Side-chain swaps in a minibinder against a transketolase family protein

The starting design is a 77-residue minibinder that lays one strand and one helix against its target, a transketolase family protein. None of the binders here has been made or assayed, so every structure and binding outcome is a prediction.

Target sequence: MVNPKARLSEKLFQNDIGKIPTRNGYGEGLVAAGEENTQVVVLCADLTESTRSEAFQKKFPERFIEVGVAEQNMASLAAGMALAGKVPFISSYATFSPGRNNEQIRTTIAINNVNVKIAGAHAGVSVGPDGATHQALEDMALMRAMPRMNVVYPCDALEAKKATLAASRVTGPVYLRFARTIVACGPLLYEALLAAQLLEKEGVSVEVVNNHTIKPLDQHTILQSVRKTKALVTVEEHQVAGGMGSAVVEMLSQQFPVPVEMVGVKDRFGESGEPDELWDVFGLSHPHIIEAVKRVMKRK

Starting design: SMRRYRLIATYIGQDVREELTVSPRPAFADTVFDGRVALALLKLRRYRARTGDDDAYVEVELLDADGRVLASRTVTL

Predicted complex (target, then binder):
């Protein structure tokens, strides 16, 4: 599903988008949310600078809590603070929140539909050198399986800022997923755009859809495109099992079934390496997206 | 200006004790304590719904770094 005419800002092909991490957008969004709403508070588990929560801490020190390496207690305390009228954002790496604290998120936040915002930074293989123990490849599956949880995965810093501010305005639980991608392109959306550009040179017309909101799924936008193309390729820095592609297939199988090829991590843990090398190793880079498009076209 | 505090919840009747160390500014410590009290109430309501134990309650305490109790609340339904 790639459309080179889709409404994307011209900044998507500019160097400054590729050089600004999504976590910087989160940090800016937190400050903006704090300026707009005095009930916004931030809890962080020993990763204040790395999650860019530091900007909020510096501006609103009387609304910031360091809990140390205690993501499970962070989630539970945030649920209590939300019940007491605050709008808490909790911040850590995705492997720790929502990975380590998944049970606490389920039992204190999701079941009780409380107003906690969960930021999981450094998701995907793009964490790079820290390897499998820090590469969250299943966090979206964990979060989208929870009733009433909103799941948002911004593709760049600008989307991350907007999503963070929007999350502060929505009542209910929100998971904000941030990859570490810094330089070549943000999330795999930019690899999909590059694949589309190269496929057009071969005479293959594709339509790219930025599916930044995993739950609730934007069914209308997806259906509108798929009814035209009659085939789909999904692309994600996540296990194929339980990921964004799975959410799309669940919907399409009941409304407008088409051939689907799914580009994602296929039942493997991560490895240490450079981010763009890891994308190629795990079959996520634009050559693999091109191959998936060619395969799905043969199945139409 | 950030200080270490301990939040301790003792679930009477369940034989459970929960502890968390937090580092807010002192002026924010009471707000954090109120949040912990709200969490204790939530957990107590779920315990009662599951077990029918009407006598269970929670003691929630806020301690400074020296172990002095700065605030305490008994949570009942």
């Amino acid at each position: 599903m790639v459309n080179p005419k889709a409404r994307l800002s011209e900044k998507l092909f500019q160097n400054d988008i590729g050089k600004i991490p999504t976590r910087n957008g989160y940090g800016e969004g937190l400050v903006a949310a704090g300026e707009e709403n005095t009930q916004v508070v931030v809890l962080c588990a020993d990763l204040t600078e790395s999650t860019r929560s530091e900007a909020f801490q510096k501006k609103f020190p009387e609304r910031f809590i360091e809990v140390g390496v205690a993501e499970q207690n962070m989630a539970s305390l945030a649920a209590g603070m939300a019940l007491a009228g605050k709008v808490p954002f909790i911040s850590s790496y995705a492997t720790f929140s929502p990975g380590r604290n998944n049970e606490q998120i389920r039992t204190t936040i999701a079941i009780n539909n409380v107003n906690v915002k969960i930021a999981g930074a450094h998701a995907g293989v793009s964490v790079g050198p820290d390897g499998a123990t820090h590469q969250a490849l299943e966090d979206m599956a964990l979060m989208r399986a929870m009733p009433r949880m909103n799941v948002v995965y911004p593709c760049d810093a600008l989307e991350a800022k907007k999503a963070t501010l929007a999350a502060s305005r929505v009542t209910g639980p929100v998971y904000l997923r941030f990859a570490r991608t810094i330089v070549a392109c943000g999330p795999l959306l930019y690899e999909a755009l590059l694949a589309a550009q190269l496929l057009e040179k071969e005479g293959v017309s594709v339509e790219v859809v930025n599916n930044h909101t995993i739950k609730p799924l934007d069914q209308h936008t997806i259906l509108q495109s798929v009814r035209k193309t009659k085939a789909l390729v999904t692309v994600e820095e996540h296990q194929v099992a339980g990921g964004m592609g799975s959410a799309v297939v669940e919907m399409l199988s009941q409304q407008f079934p088409v051939p689907v090829e799914m580009v994602g991590v296929k039942d493997r843990f991560g490895e240490s390496g450079e981010p763009d090398e890891l994308w190629d190793v795990f079959g996520l880079s634009h050559p693999h997206i091109i191959e998936a498009v060619k395969r799905v076209m043969k199945r139409k | 200006s950030m200080r270490r505090y301990r939040l301790i919840a003792t679930y009477i009747g369940q034989d459970v004790r929960e502890e968390l160390t937090v580092s807010p500014r002192p002026a924010f410590a009471d707000t954090v304590f109120d949040g912990r009290v709200a969490l204790a109430l939530l957990k107590l309501r779920r315990y009662r719904a599951r077990t029918g134990d009407d006598d269970a309650y929670v003691e929630v305490e806020l301690l400074d770094a020296d172990g002095r109790v700065l605030a305490s609340r008994t949570v009942t339904l």

On the binder's second strand, Ser23 makes a backbone-to-backbone hydrogen bond with target Glu66, while Leu20 and Val22 rest against the target. A loop carrying Arg25 leads into the binder's helix, where Phe28, Val32, Ala38, Leu39, Leu42 and Arg46 line the interface. Much of the opposing surface is nonpolar, including target Ile65, Leu77, Met81 and Leu83. Each mutant is built on the best design so far, called the current lead, and compared with it.

The first mutant has tryptophan in place of Phe28 and arginine in place of Ala38. Both sit in the binder's helix, Phe28 among target Val41, Glu62, Arg63, Ile65 and Met81, and Ala38 against target Gly80. With these swaps, the binder likely ranks far below the starting design. It cannot be placed reliably on the target, so there are no new contacts to examine. Either larger side chain could crowd the interface, but their effects cannot be separated.

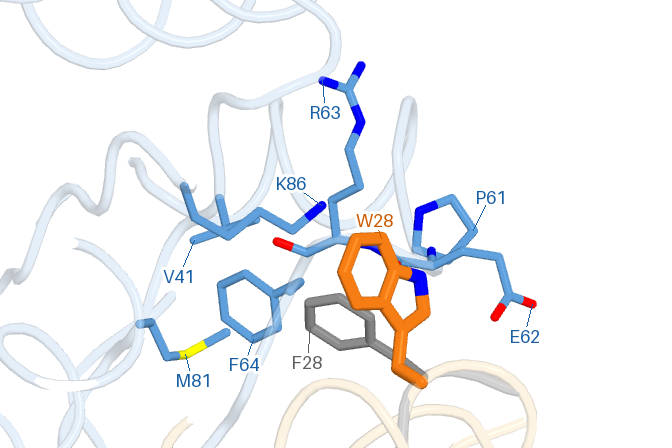
Tryptophan in place of Phe28, overlaid on the earlier pose near target Val41, Glu62 and Met81, with the old side chain gray, the new one orange and target residues blue. Only one of the repeated predictions is pictured each time, with dashes for its possible hydrogen bonds; the discussion ignores those that don't recur across predictions.

Next comes leucine in place of Val22, a strand residue that rests on target Ile65. This swap is expected to weaken binding greatly, and no dependable bound arrangement emerges. Leucine reaches farther than valine and is less inclined to form a strand, so shape may matter more here than added nonpolar surface.

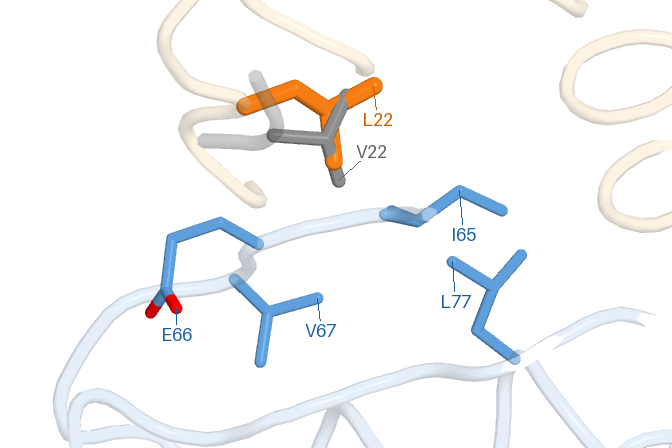
Leucine in place of Val22, with target Ile65, Glu66, Val67 and Leu77.

Another mutant puts leucine in place of Val32 and aspartate in place of Leu39. In the binder's helix, Val32 touches target Ile65 and Leu77, and Leu39 touches target Ser76. Predicted engagement of the target falls sharply. The binder's position becomes uncertain, so any explanation is tentative. Aspartate may pay for shedding water at the interface, or the longer leucine may fit poorly.

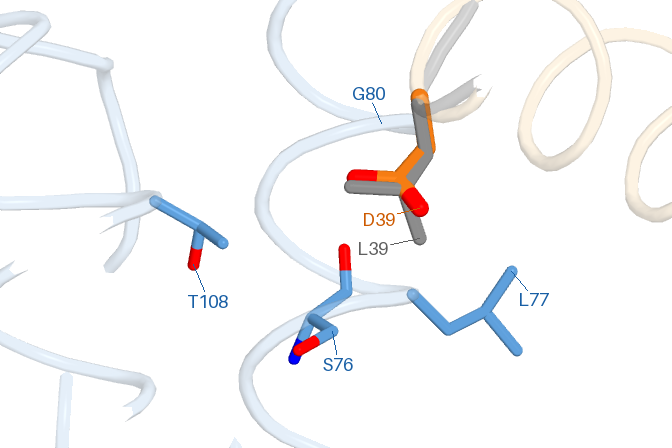
Aspartate in place of Leu39, overlaid on the earlier pose near target Ser76, Leu77, Gly80 and Thr108.

Near the start of the binder's helix, the next mutant has serine in place of Ala27 and aspartate in place of Thr31. Ala27 only grazes target Glu62, and Thr31 has little contact with target Met81 and Lys86. With this pair, the binder likely ranks above the starting design, and it becomes the current lead. Ser27 forms a hydrogen bond to target Glu62, and Asp31 lies against target Lys86 in a salt bridge. Giving these charged loop residues polar partners plausibly explains the gain, though neither swap can be credited alone. Both are carried forward.

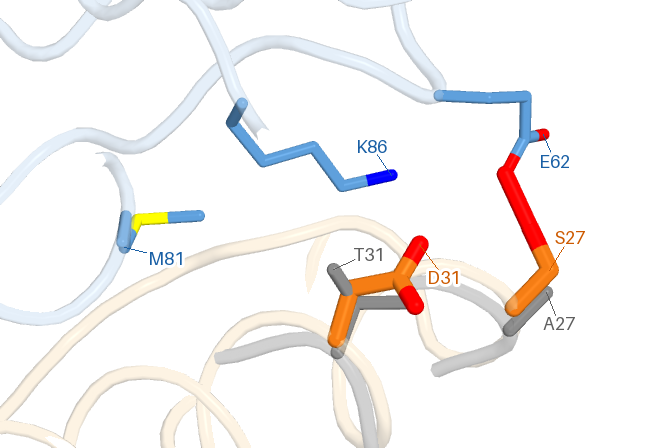
Aspartate in place of Thr31 and serine in place of Ala27, with target Glu62, Met81 and Lys86.

Alanine in place of Thr21 is then paired with tyrosine in place of Phe28. Thr21, on the binder's strand, brushes target Glu66 and Val67, while Phe28 contacts target Val41, Met81 and the stretch from Glu62 to Ile65. The pair is expected to weaken binding greatly. Ala21 remains marginal, but Tyr28 keeps only target Glu62 and Ile65. Binder Ser23 gains contact with target Glu66, and binder Arg25 stops resting on target Glu62. The tyrosine hydroxyl may be hard to accommodate in this pocket, although losing a strand-favoring threonine could also contribute.

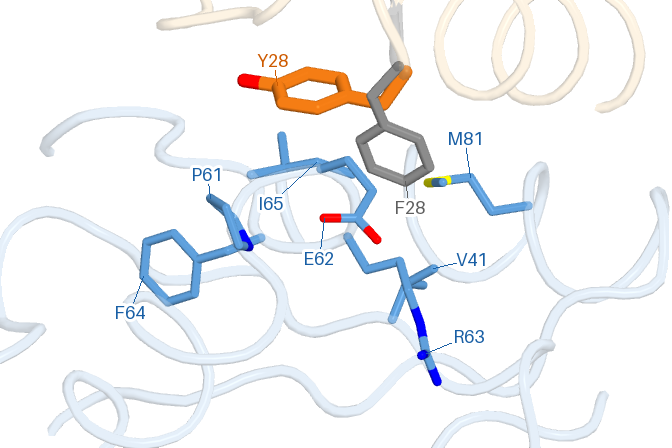
Tyrosine in place of Phe28, with target Val41, Glu62, Phe64, Ile65 and Met81.

The following mutant carries methionine in place of Arg36 and glycine in place of Leu39, helix residues that respectively skim target Leu77 and rest on target Ser76. Modelled engagement of the target wanes. Met36 still only skims target Leu77, and Gly39 hardly reaches target Ser76 or Gly80. Elsewhere, binder Val32 meets target Leu77, binder Lys43 hydrogen-bonds to target Ser76, and binder Arg46 trades its bond to the backbone of target Thr107 for a salt bridge with target Glu103. These additions do not compensate, perhaps because glycine leaves a gap and loosens the helix.

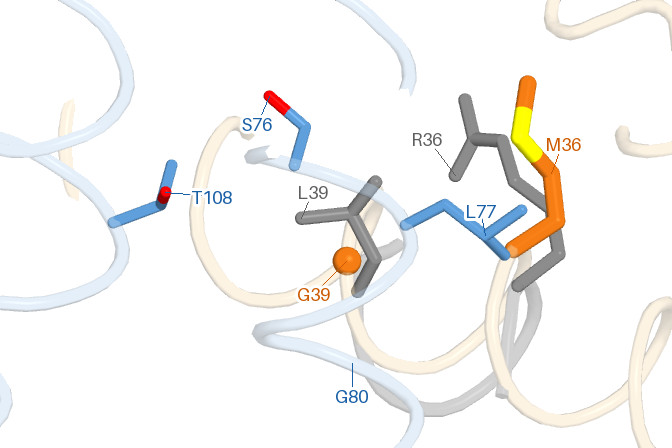
Glycine in place of Leu39 and methionine in place of Arg36, with target Ser76, Leu77 and Gly80.

Leucine in place of Val32 returns, now with serine in place of Gly35. In the current lead's helix, Val32 contacts target Ile65, and Gly35 lightly meets target Leu77, Gly80, Met81 and Ala84. With these swaps, the binder likely ranks far below the current lead, and the modelled complex is too uncertain to interpret. Glycine may let the two helices approach more closely than serine allows. However, both mutants containing Leu32 fare very poorly, and neither isolates it.

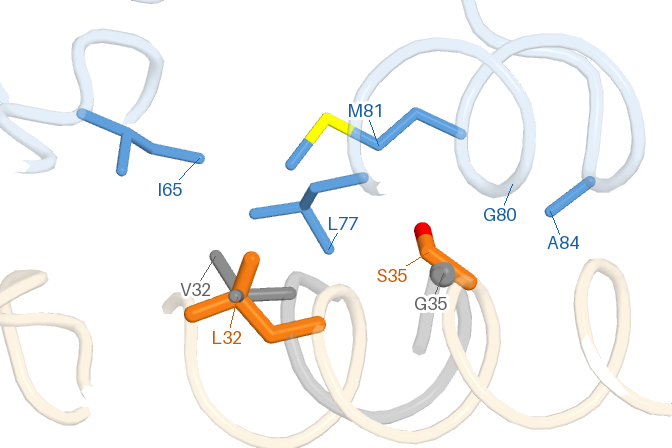
Serine in place of Gly35 and leucine in place of Val32, with target Ile65, Leu77, Gly80, Met81 and Ala84.

In the binder's loop, lysine goes in place of Arg25, which lies against target Pro61 and Glu62 and forms a salt bridge with the latter. The swap is expected to leave binding about as it is. Lys25 keeps only the contact with target Pro61, which suggests that this salt bridge contributes little. The current lead retains arginine.

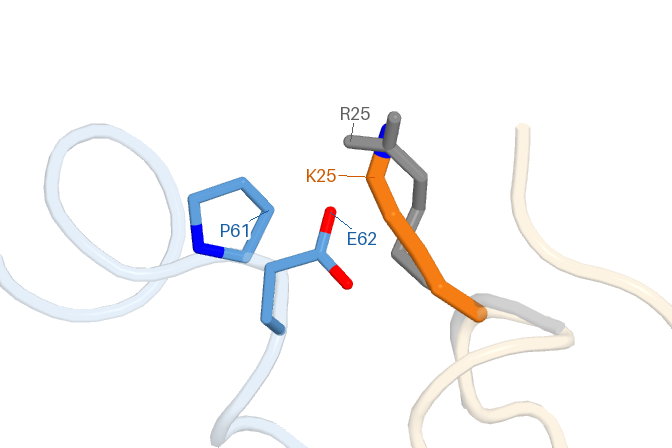
Lysine in place of Arg25, with target Pro61 and Glu62.

Phenylalanine in place of Leu39 changes the helix residue resting on target Ser76. Computed engagement of the target declines. Phe39 keeps that contact and also reaches target Thr108, so the contacts alone do not explain the decline. The rigid ring may fit less comfortably in this version of the binder.

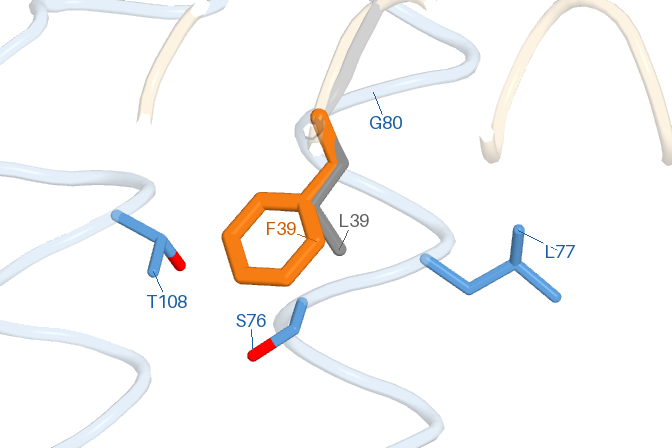
Phenylalanine in place of Leu39, with target Ser76, Leu77, Gly80 and Thr108.

The next mutant has glutamate in place of Ser23, whose backbone pairs with target Glu66, and serine in place of Arg25, the loop partner of target Pro61 and Glu62. With both swaps, the binder likely ranks alongside the current lead, and neither is kept. Glu23 preserves the backbone hydrogen bond and also leans on target Glu66, while Ser25 loses the salt bridge and makes only faint contacts. Strand pairing uses main-chain atoms, which probably explains why binder position 23 accepts a different side chain.

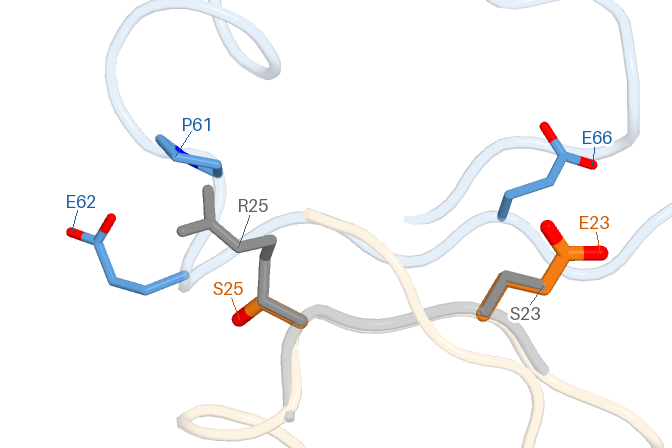
Glutamate in place of Ser23 and serine in place of Arg25, with target Pro61, Glu62 and Glu66.

Glycine in place of Asp15 alters a residue on the binder's second strand that has no lasting contact with the target. This swap is expected to leave binding essentially unchanged. Gly15 also stays clear of the target, which probably accounts for the result, and it is not adopted.

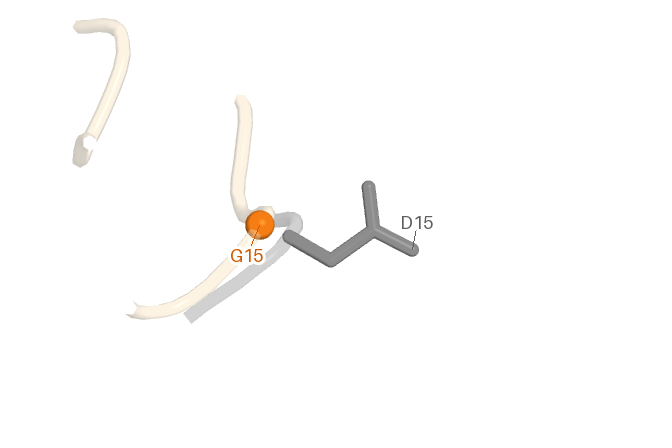
Glycine in place of Asp15, with no target residue near enough to draw.

Leucine in place of Val22 is now tried on the lead containing Ser27 and Asp31, where the valine still rests on target Ile65. Predicted engagement of the target weakens. This time Leu22 is seen against target Ile65, and binder Val32 gains contact with target Leu77, so lost contacts are not the explanation. The penalty is smaller than before, but both results fit a preference for compact, beta-branched valine on this strand.

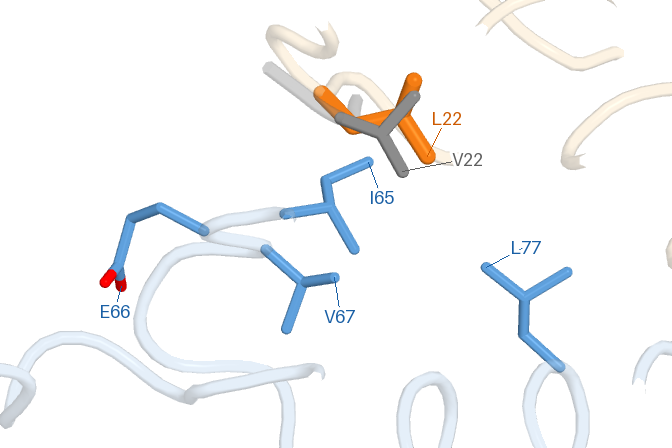
Leucine in place of Val22, with target Ile65, Glu66, Val67 and Leu77.

Alanine in place of Asp34 is combined with glycine in place of Leu39. On the binder's helix, Asp34 just reaches target Ala84, and Leu39 sits against target Ser76. With this combination, the binder likely ranks below the current lead. Ala34 has no persistent partner, and Gly39 only grazes target Ser76 and Gly80. Binder Val32 and Ala38 pick up target Leu77 and Leu83 respectively, and binder Arg36 hydrogen-bonds to target Asn73, but binder Arg46 again loses its bond to target Thr107. The two Gly39 mutants suggest that removing the leucine is costly, although each contains a second swap.

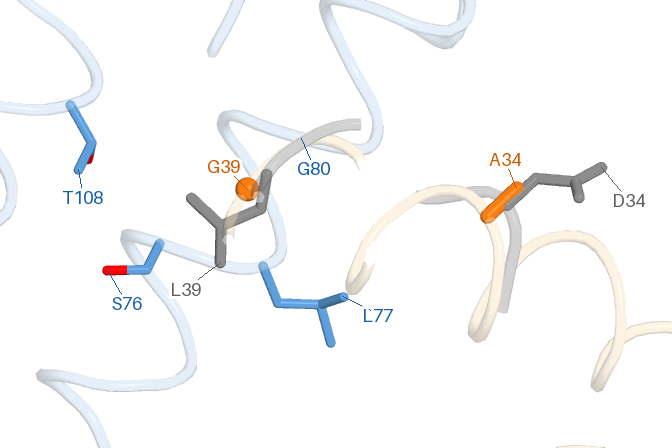
Glycine in place of Leu39 and alanine in place of Asp34, with target Ser76, Leu77 and Gly80.

At the end of the binder's second strand, phenylalanine goes in place of Pro24, which lightly touches target Phe64. The swap is expected to improve binding, and this mutant becomes the current lead. Phe24 itself only brushes target Phe64 and Ile65. The firmer new contacts lie elsewhere, with binder Met2, Leu7 and Val22 meeting target Phe64, Leu77 and Val67 respectively. The benefit may therefore be indirect: replacing proline frees the backbone and could let the binder's strands settle closer to the target.

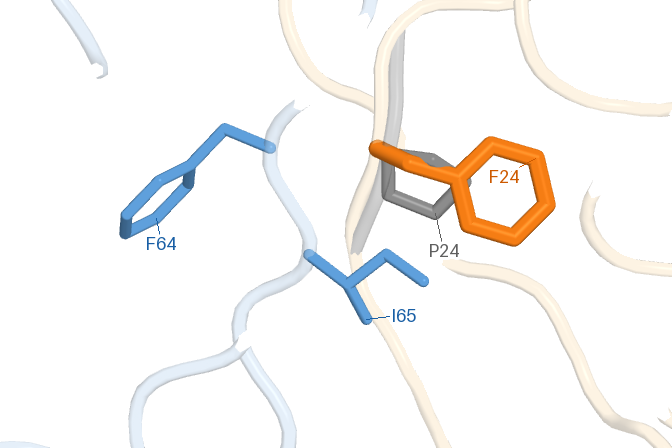
Phenylalanine in place of Pro24, with target Phe64 and Ile65.

With Phe24 carried forward, lysine in place of Arg25 and phenylalanine in place of Leu39 are tried together. Arg25 contacts target Pro61 and Glu62, and Leu39 contacts target Ser76. Modelled engagement of the target holds about steady, and the lead is unchanged. Lys25 keeps both partners and Phe39 adds target Thr108, while binder Arg36 loses a contact with target Leu77. Since Phe39 alone is unfavorable in the earlier lead, its cost seems to depend on the surrounding sequence.

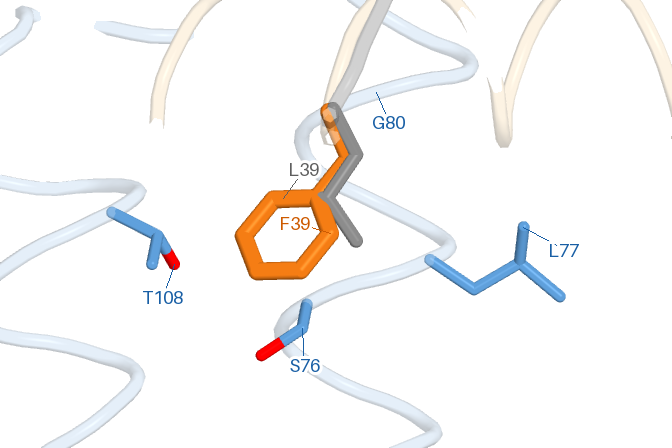
Phenylalanine in place of Leu39, with target Ser76, Leu77, Gly80 and Thr108.

Another mutant has isoleucine in place of Leu20, a strand residue against target Asn73, and lysine in place of Arg25, beside target Pro61 and Glu62. With these swaps, the binder likely ranks level with the current lead, and neither is retained. Both new residues keep the old partners, though binder Arg36 again loses target Leu77. Each swap preserves the side chain's chemical character, which may be enough here.

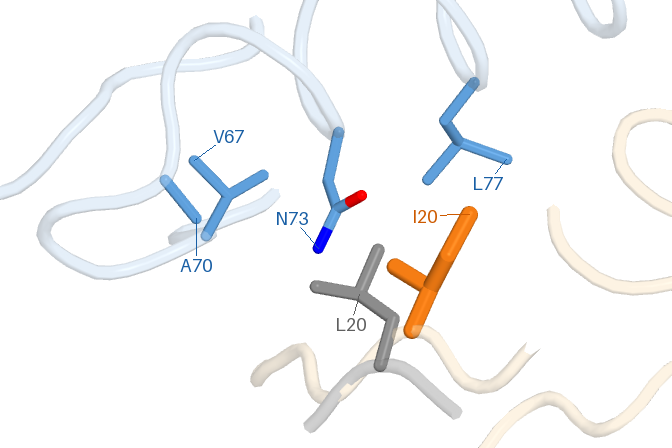
Isoleucine in place of Leu20, with target Val67, Ala70, Asn73 and Leu77.

Serine in place of Leu39 is paired with asparagine in place of Leu42. Leu39 rests on target Ser76, and Leu42, a helical turn away, contacts target Leu83, Thr108 and Asn112. Predicted engagement of the target drops. Ser39 scarcely meets target Ser76 and Gly80, Asn42 only skims target Leu83 and Asn112, and binder Leu7 and Arg36 both lose target Leu77. The smaller polar residues probably fail to cover the surface that the leucines fill, though the share of each is unknown.

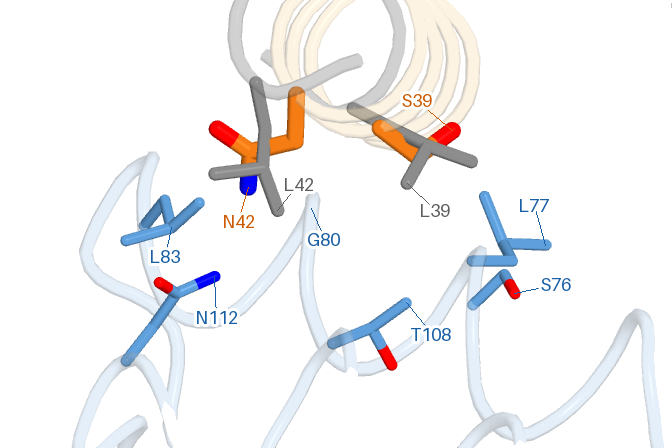
Asparagine in place of Leu42 and serine in place of Leu39, with target Ser76, Leu83, Thr108 and Asn112.

The best design overall has phenylalanine in place of Pro24, serine in place of Ala27 and aspartate in place of Thr31. It is predicted to rank far above the starting design, and its interface is modelled with confidence.

Final design: SMRRYRLIATYIGQDVREELTVSFRPSFADDVFDGRVALALLKLRRYRARTGDDDAYVEVELLDADGRVLASRTVTL

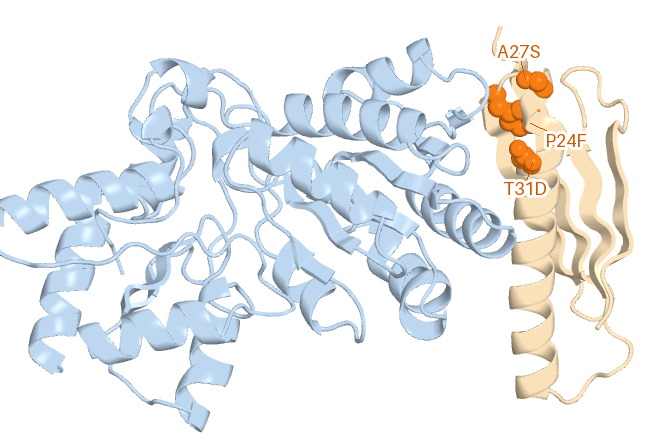
The whole final complex, with the target pale blue, the binder pale orange and the side chains that differ from the start as orange spheres.

The predictions favor a binder that pairs a strand with target Glu66 and fits nonpolar side chains closely beside it. On the binder, that means phenylalanine at 28 for the pocket around target Val41, Ile65 and Met81, and valine at 22 and probably 32 against target Ile65. Farther along the helix, they favor keeping small residues at 35 and 38 opposite target Gly80, and leucines at 39 and 42 over target Ser76 and Leu83.

At the edge of this patch, the predictions favor phenylalanine over proline at binder position 24, and Ser27 with Asp31 as a pair. The salt bridge from Asp31 to target Lys86 persists in the final model, whereas the Ser27 hydrogen bond is not among its contacts. Binder positions 15, 20, 23 and 25 appear to tolerate the swaps tried.

The clearest swap to avoid is leucine at binder position 22, and phenylalanine at 39 offers no predicted gain. On the weaker evidence of paired swaps, the predictions also discourage tyrosine or tryptophan at 28, larger side chains at 32, 35 and 38, glycine at 39, and small polar or acidic replacements for the helix leucines at 39 and 42.